# Antibody Fv design against an Alteromonas nuclear transport factor 2 family protein

Target sequence: MENPSENFFVEAIDKFCNFYQQLNSRDISGLADVYADNIEFIDPIATHNGISAVQNYFAKLLSGTRSCDFSILSVDRVDQNHYFVTWVMQFESIKLSGKVIRVEGLSQLKTDETHVIYHRDYYDMGELVYEHIPIIGYWIKKIKRQLK

Starting Fv, numbered sequentially along each chain: VH: QVQLQQSDAELVKPGASVKISCKASGYTFTSSNMHWVKQKPEQGLEWIGYILLSNGNTKYNEKFKGKATLTADKSSSTAYMQLNSLTSEDSAVYFCKMNAIAYWGQGTTLTVSS VL: DIVMTQSQKFMSTSLGNRVSVTCKASQNIYTYVAWFQQKPGQSPKTLIYSASNRASGVPDRFTGSGSGTDFTLTINNVQSEDLAEYFCQQSLRAPYTFGGGTKLEIK

Predicted structure:
Amino acid sequence: MENPSENFFVEAIDKFCNFYQQLNSRDISGLADVYADNIEFIDPIATHNGISAVQNYFAKLLSGTRSCDFSILSVDRVDQNHYFVTWVMQFESIKLSGKVIRVEGLSQLKTDETHVIYHRDYYDMGELVYEHIPIIGYWIKKIKRQLK
Amino acid sequence: QVQLQQSDAELVKPGASVKISCKASGYTFTSSNMHWVKQKPEQGLEWIGYILLSNGNTKYNEKFKGKATLTADKSSSTAYMQLNSLTSEDSAVYFCKMNAIAYWGQGTTLTVSS
Amino acid sequence: DIVMTQSQKFMSTSLGNRVSVTCKASQNIYTYVAWFQQKPGQSPKTLIYSASNRASGVPDRFTGSGSGTDFTLTINNVQSEDLAEYFCQQSLRAPYTFGGGTKLEIK
């Protein structure tokens, strides 16, 4: 028997996890179930306000891939409304010569009882973009090796 | 292989209600949405709404709010659509579908006749 | 609502020919379009999803193309069993609207 208060807040994070486990299907119809209508979605590239903007963002992102896989590593609850999720995403980008890209990241989530109302991604932009552009990627990898 | 089996055709009078079933058999994606679609004779297809089988969450086409009510029984992998206050405009073939499956349900013909 | 338009309601062709069915979205839907085949007296069947991915069991003579607002279903080497109505549907956001359909007739 689940605690009613904990089940109430568990619903939002469970919907989040279920949606991302199915991301490889490329079906984003579930975004409106996970995110509130007034969702604030932030990543290193931009801020996306509202469910329509998030839907457009995911559609653009996934349309630029041949394959996408999202693996959740941990879900850490700060309090009833606040979570950190660590993950790994692997995808084959159409624009970056079809290279398979692996990015590790973290999402900060704030929820109401049923939906995610705040989502902020933290990931290395170099791993996602810069290291895969031929000239820029060469210099980023060279600099990283020198810093070690 | 997942298959979708719908309930039999219905003949009903105006003002009545009807409940159409759609059973998913075989491998079932519990996080998948079950969609419902209306097709009138010689007309196109209209999306009615979906229900997420895992938790019962629904989304409706605004046109069908108040007309259609979607429910699901997770233990039997069966989705239901109830249509209320039936009129002749509700006479159509109704399909269920899941996006991951190439085949739709076989369709349930609803005839509303005085 | 996103409006999906199939400008040709009827098309006629011969066996072995190549035919293209078109669909236009009223706004950018990226690649979020599906194509369905409905044979007379039958329920629809999914042919293509995400603009260009064939559903399981669909012959490779069916191909989908396009992105943004303009989408095409191409049928190569048309067979007699391809007599059907073809519909597009956008899958970006609710309500998930359909095109008006294109009926393919085989001479």
């Amino acid at each position: 028997m689940e605690n009613p208060s904990e089940n109430f807040f568990v619903e939002a994070i469970d919907k989040f996890c279920n949606f991302y486990q199915q991301l490889n299907s490329r079906d984003i119809s579930g975004l409106a179930d996970v995110y509130a209508d007034n969702i604030e979605f932030i990543d290193p590239i931009a801020t996306h306000n509202g469910i329509s903007a998030v839907q457009n963002y995911f559609a653009k992102l996934l349309s630029g891939t041949r394959s996408c896989d999202f693996s959740i590593l941990s879900v850490d609850r700060v309090d009833q409304n606040h979570y950190f999720v660590t993950w790994v995403m692997q995808f084959e980008s159409i624009k970056l010569s079809g290279k398979v890209i692996r990015v590790e990241g973290l999402s900060q989530l704030k929820t109401d009882e049923t939906h995610v109302i705040y989502h902020r991604d933290y990931y290395d932009m170099g791993e996602l973009v810069y290291e895969h552009i031929p000239i820029i990627g060469y210099w980023i990898k060279k600099i990283k090796r020198q810093l070690k | 292989q997942v298959q979708l089996q719908q309930s039999d055709a219905e003949l009903v009078k105006p003002g009545a209600s009807v409940k159409i079933s759609c059973k998913a058999s075989g491998y079932t994606f519990t996080s998948s949405n079950m969609h419902w679609v209306k097709q009138k004779p010689e007309q196109g297809l209209e999306w009615i709404g979906y229900i997420l089988l895992s938790n019962g969450n629904t989304k409706y086409n605004e046109k069908f709010k108040g007309k259609a009510t979607l429910t699901a029984d997770k233990s039997s992998s069966t989705a239901y659509m109830q249509l209320n206050s039936l009129t002749s405009e509700d006479s159509a073939v109704y399909f269920c579908k899941m996006n991951a499956i190439a085949y739709w349900g076989q369709g349930t013909t609803l005839t509303v006749s005085s | 609502d996103i409006v999906m338009t199939q400008s040709q309601k009827f098309m006629s062709t011969s066996l072995g020919n190549r035919v293209s069915v078109t669909c236009k979205a009223s706004q950018n839907i990226y690649t979020y379009v599906a194509w369905f085949q409905q044979k007379p007296g039958q329920s629809p069947k999914t042919l293509i999803y995400s603009a260009s991915n064939r559903a399981s069991g669909v012959p490779d003579r069916f191909t989908g193309s396009g992105s943004g607002t303009d989408f095409t279903l191409t049928i190569n080497n048309v067979q007699s069993e391809d007599l059907a109505e073809y519909f597009c549907q956008q899958s970006l956001r609710a309500p998930y609207t359909f095109g008006g359909g294109t009926k393919l007739e085989i001479k």

All structures and outcomes here were computed, and no affinity was measured.

## CDR-H1 and CDR-H2

Heavy-chain S to N at position 31, placed in the starting design, unfavorably shifted predicted binding. The serine had only grazed target Q22, and the mutant could not be positioned reliably, so the contacts did not explain the loss.

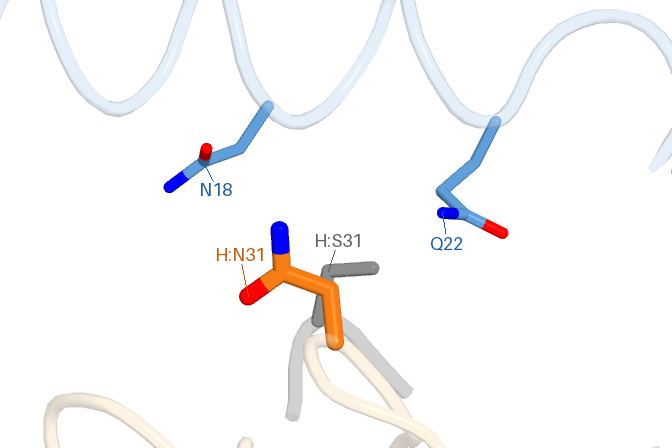
Heavy-chain S to N at position 31, laid onto the earlier pose near target N18 and Q22, with the old side chain gray, the new one orange and target residues blue. Each close-up shows one of several predicted models, with close polar atoms joined by dashes; a bond that most other predictions lack is treated as absent in the text.

For the heavy-chain S to Y mutant at position 54, predicted affinity improved. The serine had made no consistent contact, whereas the tyrosine lay against target K15 and N18. Its ring probably supplied the reach and broad face needed to cover these helical side chains. This mutant became the template, the design on which further substitutions were made.

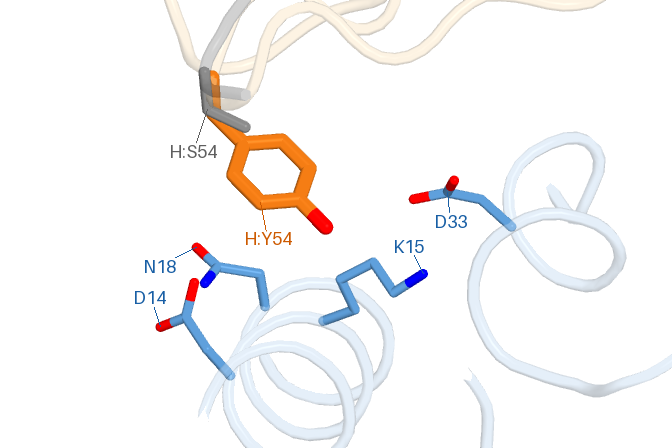
Heavy-chain S to Y at position 54, with target D14, K15, N18 and D33.

## CDR-L1, CDR-L3 and the heavy-chain loops

My read on heavy-chain N to S at position 57, combined with light-chain T to D at 31, L to F at 92 and R to W at 93, was a large predicted loss in affinity. In the template, heavy-chain N57 had hydrogen-bonded to target D33, light-chain T31 to target S63, and light-chain R93 to target Q55, N56 and the S52 backbone. Light-chain L92 had brushed target I28, Q55, N56 and A59. No dependable pose emerged to show which substitution was responsible.

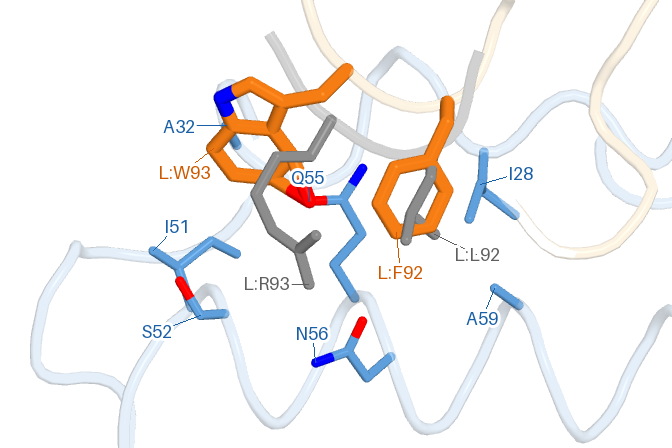
Light-chain R to W at position 93 and L to F at 92, with target I28, A32, I51, S52, Q55, N56 and A59.

Heavy-chain N to K at position 99, with light-chain Y to W at 30, L to F at 92 and R to Y at 93, shifted predicted binding sharply downward. Heavy-chain N99 had only skimmed target D27, but light-chain Y30 had rested on target N56, A59 and K60, near light-chain L92 and R93. Three new aromatics may have crowded that helix, although the pose was too uncertain to tell. The template was retained.

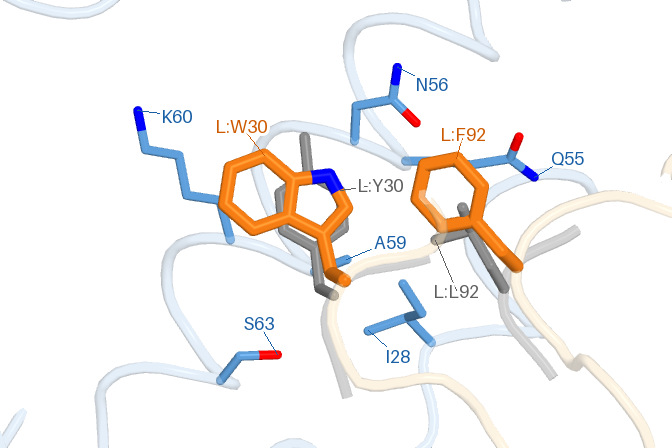
Light-chain Y to W at position 30 and L to F at 92, laid onto the earlier pose with target I28, Q55, N56, A59, K60 and S63.

For the mutant combining heavy-chain L to I at position 52, N to Y at 57 and N to W at 99 with light-chain Y to G at 32, modelled affinity declined steeply. Heavy-chain L52 and N57 had both contacted target D33. Light-chain Y32 had covered target I28 and A59 and hydrogen-bonded to the R26 backbone. Glycine could replace none of that ring's contacts, but four substitutions and an unresolved pose left the cause open.

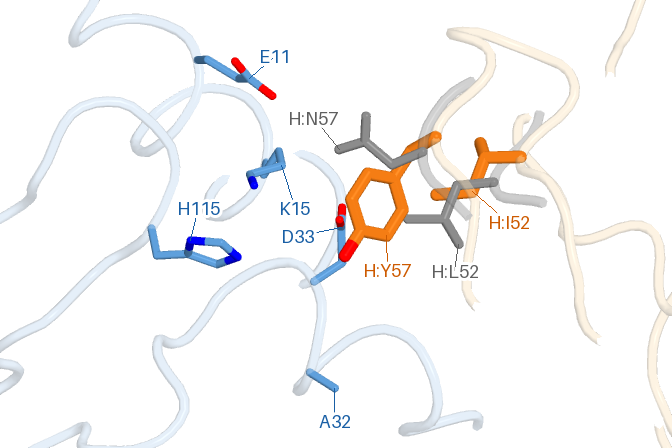
Heavy-chain N to Y at position 57 and L to I at 52, laid onto the earlier pose with target E11, K15, A32, D33 and H115.

I read heavy-chain N to S at position 57, with light-chain T to D at 31 and R to W at 93, as a large gain in predicted affinity. The pose shifted. Light-chain D31 gave up the threonine's hydrogen bonds to target S63 but still packed there, formed a salt bridge and a backbone hydrogen bond with target R26, and bonded to the G64 backbone. Light-chain W93 traded the arginine's hydrogen bonds for packing on target I28 and Q55. Heavy-chain S57 made no stable contact, and heavy-chain N33 and Y50 lost their bonds to target S29.

Charge pairing and burial of the target's isoleucine plausibly outweighed those losses, though no single substitution could be credited. All three entered the template. This mutant differed from the earlier one containing them only in keeping light-chain L92, so phenylalanine there was strongly disfavored in this setting, perhaps for its bulk.

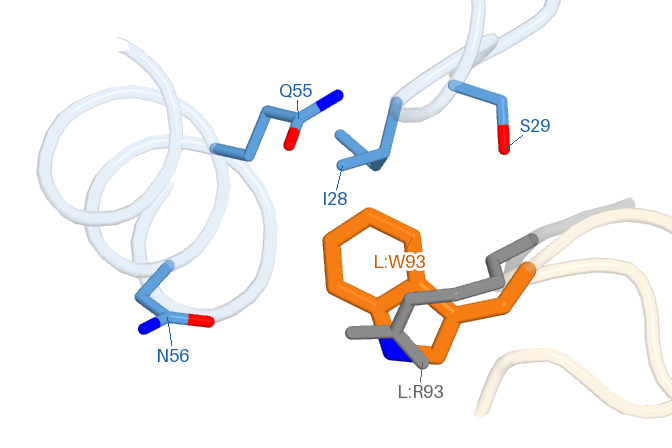
Light-chain R to W at position 93, with the old binder laid onto the new pose beside target I28, S29, Q55 and N56.

Heavy-chain Y to R at position 54 and N to S at 55, placed in the template with light-chain Y to L at 32, greatly weakened predicted binding. Heavy-chain Y54 had packed on target N18, while heavy-chain N55 had hardly reached target K15. Light-chain Y32 had spanned target R26, I28, A59 and S63 and bonded to the A59 backbone. Removing both rings was a plausible cause, but the mutant had no reliable pose to support this.

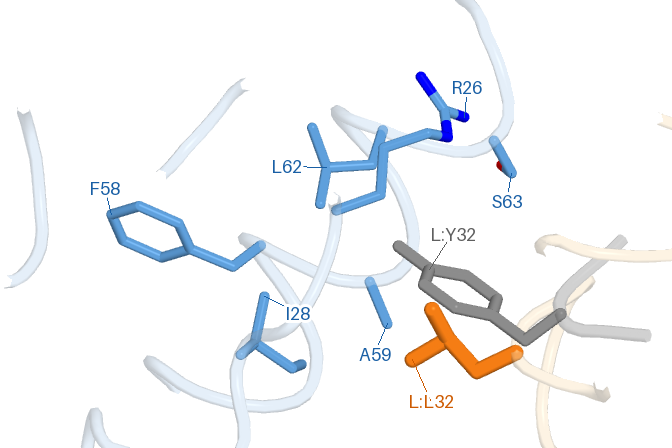
Light-chain Y to L at position 32, with target R26, I28, F58, A59, L62 and S63.

## The CDR-H2 tip and the light-chain loops

With heavy-chain N to S at position 55 and A to N at 100, plus light-chain N to S at 53 and Y to F at 96, computed affinity improved. Heavy-chain S55 packed on target K15 and hydrogen-bonded to D33, suggesting that a short hydroxyl side chain fitted where asparagine had done little. Heavy-chain N100 grazed target S25, where alanine had made no steady contact. Light-chain S53 loosened the contact with target R66, and light-chain F96, lacking the hydroxyl, lost a bond to target D27.

Elsewhere, heavy-chain N33 bonded to target D27 and the heavy-chain S32 backbone to target Q22. The gain belonged to the set, and all four substitutions were carried forward.

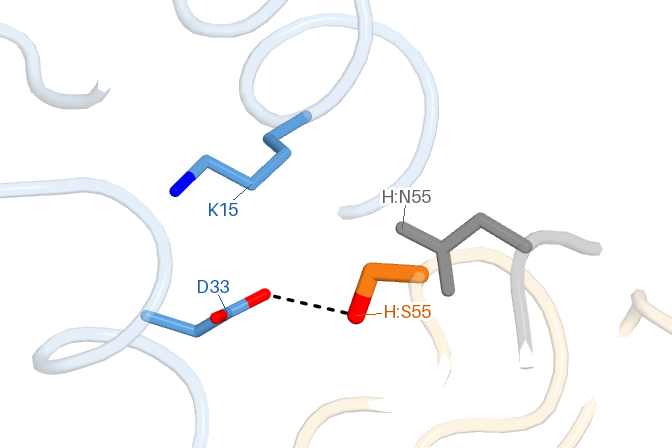
Heavy-chain N to S at position 55, with target K15 and D33.

My reading of heavy-chain Y to F at position 54, with light-chain Y to E at 32 and W to F at 93, was a large drop in expected affinity. Heavy-chain F54 did not hold the tyrosine's contacts with target D14 and N18. Light-chain E32 only brushed the patch its predecessor had covered and no longer reached target I28. Light-chain F93 kept target I28 and Q55 and added S29, but lost N56 and A59. The pose moved and the bonds to target Q22 and D27 disappeared. Thinner packing at all three sites probably contributed.

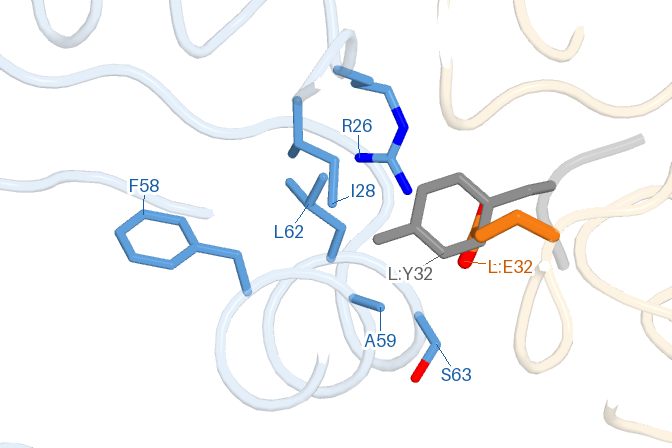
Light-chain Y to E at position 32, with target R26, I28, F58, A59, L62 and S63.

Light-chain S to L at position 50, placed in the template, shifted predicted binding unfavorably. The serine's hydrogen bond to target R26 gave way to packing, and light-chain D31 lost its bond to the target G64 backbone. New hydrogen bonds elsewhere, including one from light-chain Y32 to target R26, did not compensate. The arginine appeared to prefer a small polar partner here, and serine stayed.

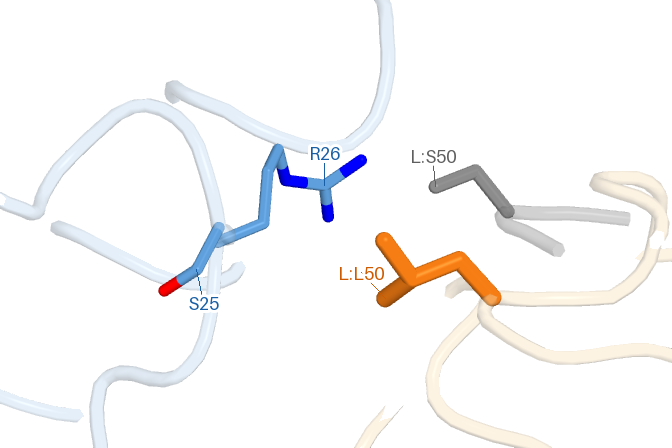
Light-chain S to L at position 50, with target S25 and R26.

## CDR-L3 and the heavy-chain contacts

For the light-chain W to Q mutant at position 93, predicted affinity fell sharply. The tryptophan had covered target I28, Q55, N56 and A59, whereas glutamine found no lasting contact. Light-chain Y32 also lost its packing on target S63, and light-chain L92 on target A59. The broad indole probably both filled this patch and steadied its neighbors.

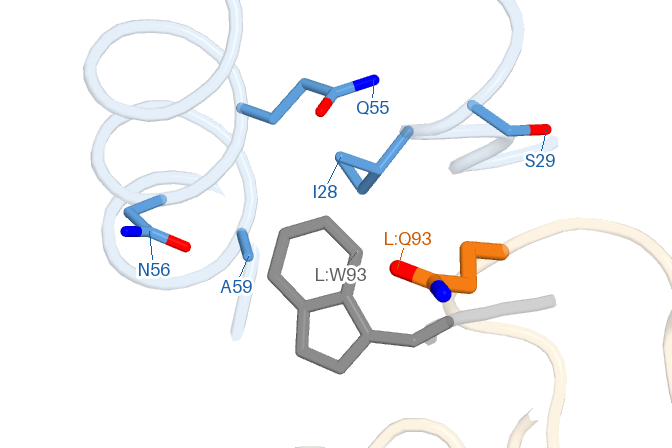
Light-chain W to Q at position 93, with target I28, S29, Q55, N56 and A59.

I judged heavy-chain Y to N at position 54 a large loss in predicted affinity. Like the original serine, asparagine made no consistent contact, leaving the tyrosine's site on target D14 and N18 vacant. Heavy-chain L52 and S55 also lost their hold on target D33, suggesting that the tyrosine anchored the loop. Since phenylalanine had also lost contact, albeit alongside other substitutions, the hydroxyl may have mattered as well as the ring.

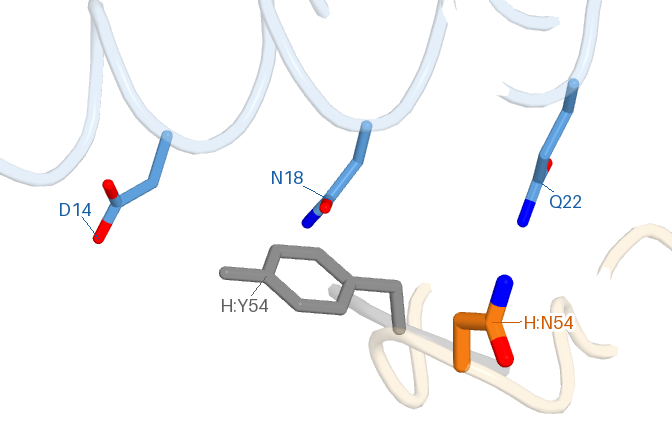
Heavy-chain Y to N at position 54, with target D14, N18 and Q22.

Heavy-chain L to A at position 52 and S to N at 57, together with light-chain L to N at 92, moved modelled binding far in the unfavorable direction. In the template, heavy-chain L52 packed on target D33, heavy-chain S57 had come to hydrogen-bond with it, and light-chain L92 lay on target I28 and A59. Losing both leucines likely removed useful nonpolar surface, but no trustworthy pose was obtained and the effects could not be separated.

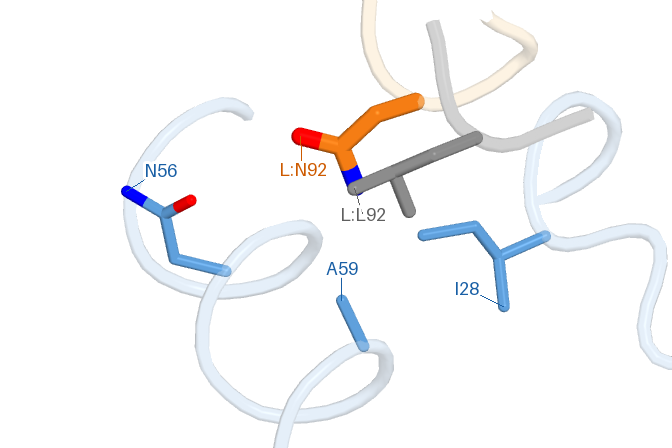
Light-chain L to N at position 92, with target I28, N56 and A59.

For heavy-chain S to L at position 31, S to P at 32 and N to Y at 99, predicted affinity held about steady. Heavy-chain L31 grazed target Q22 much as serine had, and heavy-chain P32 lost the backbone hydrogen bond to that residue. Heavy-chain Y99 turned a faint contact into packing on target R26 and D27 and a bond to the R26 backbone. Gains and losses may have cancelled, and the template was unchanged.

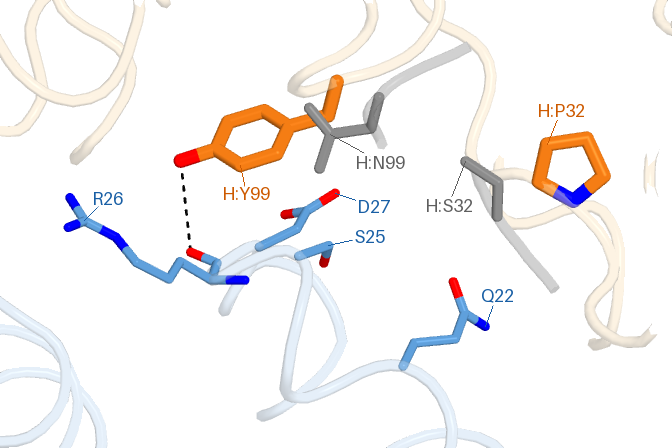
Heavy-chain N to Y at position 99 and S to P at 32, with target Q22, S25, R26 and D27.

## What the target wants

The best design was the template carrying heavy-chain Y54, S55, S57 and N100 and light-chain D31, S53, W93 and F96. Its predicted binding was far better than that of the starting Fv, and its interface was modelled with confidence.

Final sequence: VH: QVQLQQSDAELVKPGASVKISCKASGYTFTSSNMHWVKQKPEQGLEWIGYILLYSGSTKYNEKFKGKATLTADKSSSTAYMQLNSLTSEDSAVYFCKMNNIAYWGQGTTLTVSS VL: DIVMTQSQKFMSTSLGNRVSVTCKASQNIYDYVAWFQQKPGQSPKTLIYSASSRASGVPDRFTGSGSGTDFTLTINNVQSEDLAEYFCQQSLWAPFTFGGGTKLEIK

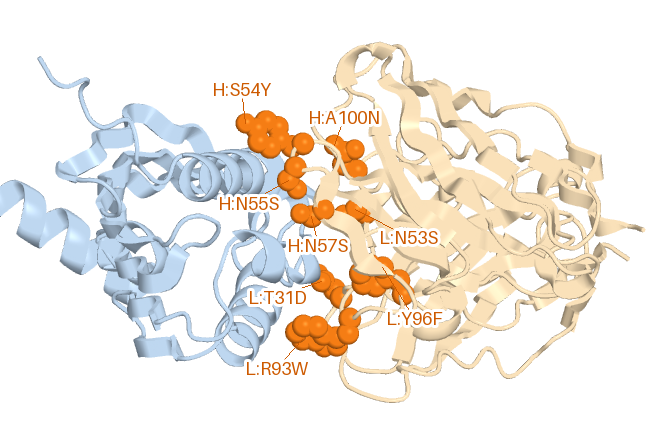
The whole final complex, with the target pale blue, the binder pale orange and the side chains that differ from the start as orange spheres.

The predictions favored broad packing over target I28 and A59, supplied by light-chain W93, Y32 and L92. Around target R26 they favored an acidic side chain at light-chain position 31 and a small hydroxyl at 50. On the heavy-chain side they favored Y54 against target D14 and N18, with L52, S55 and S57 around target D33. The evidence for heavy-chain Y54 and light-chain S50 and W93 came from single substitutions, while most other preferences rested on combinations.

The predictions argued against small polar residues at heavy-chain 54, asparagine at heavy-chain 31, and light-chain glutamine at 93, leucine at 50 or phenylalanine at 92. Every mutant that replaced light-chain Y32 also fared far worse, though always with other substitutions present, so the predictions favored keeping that ring.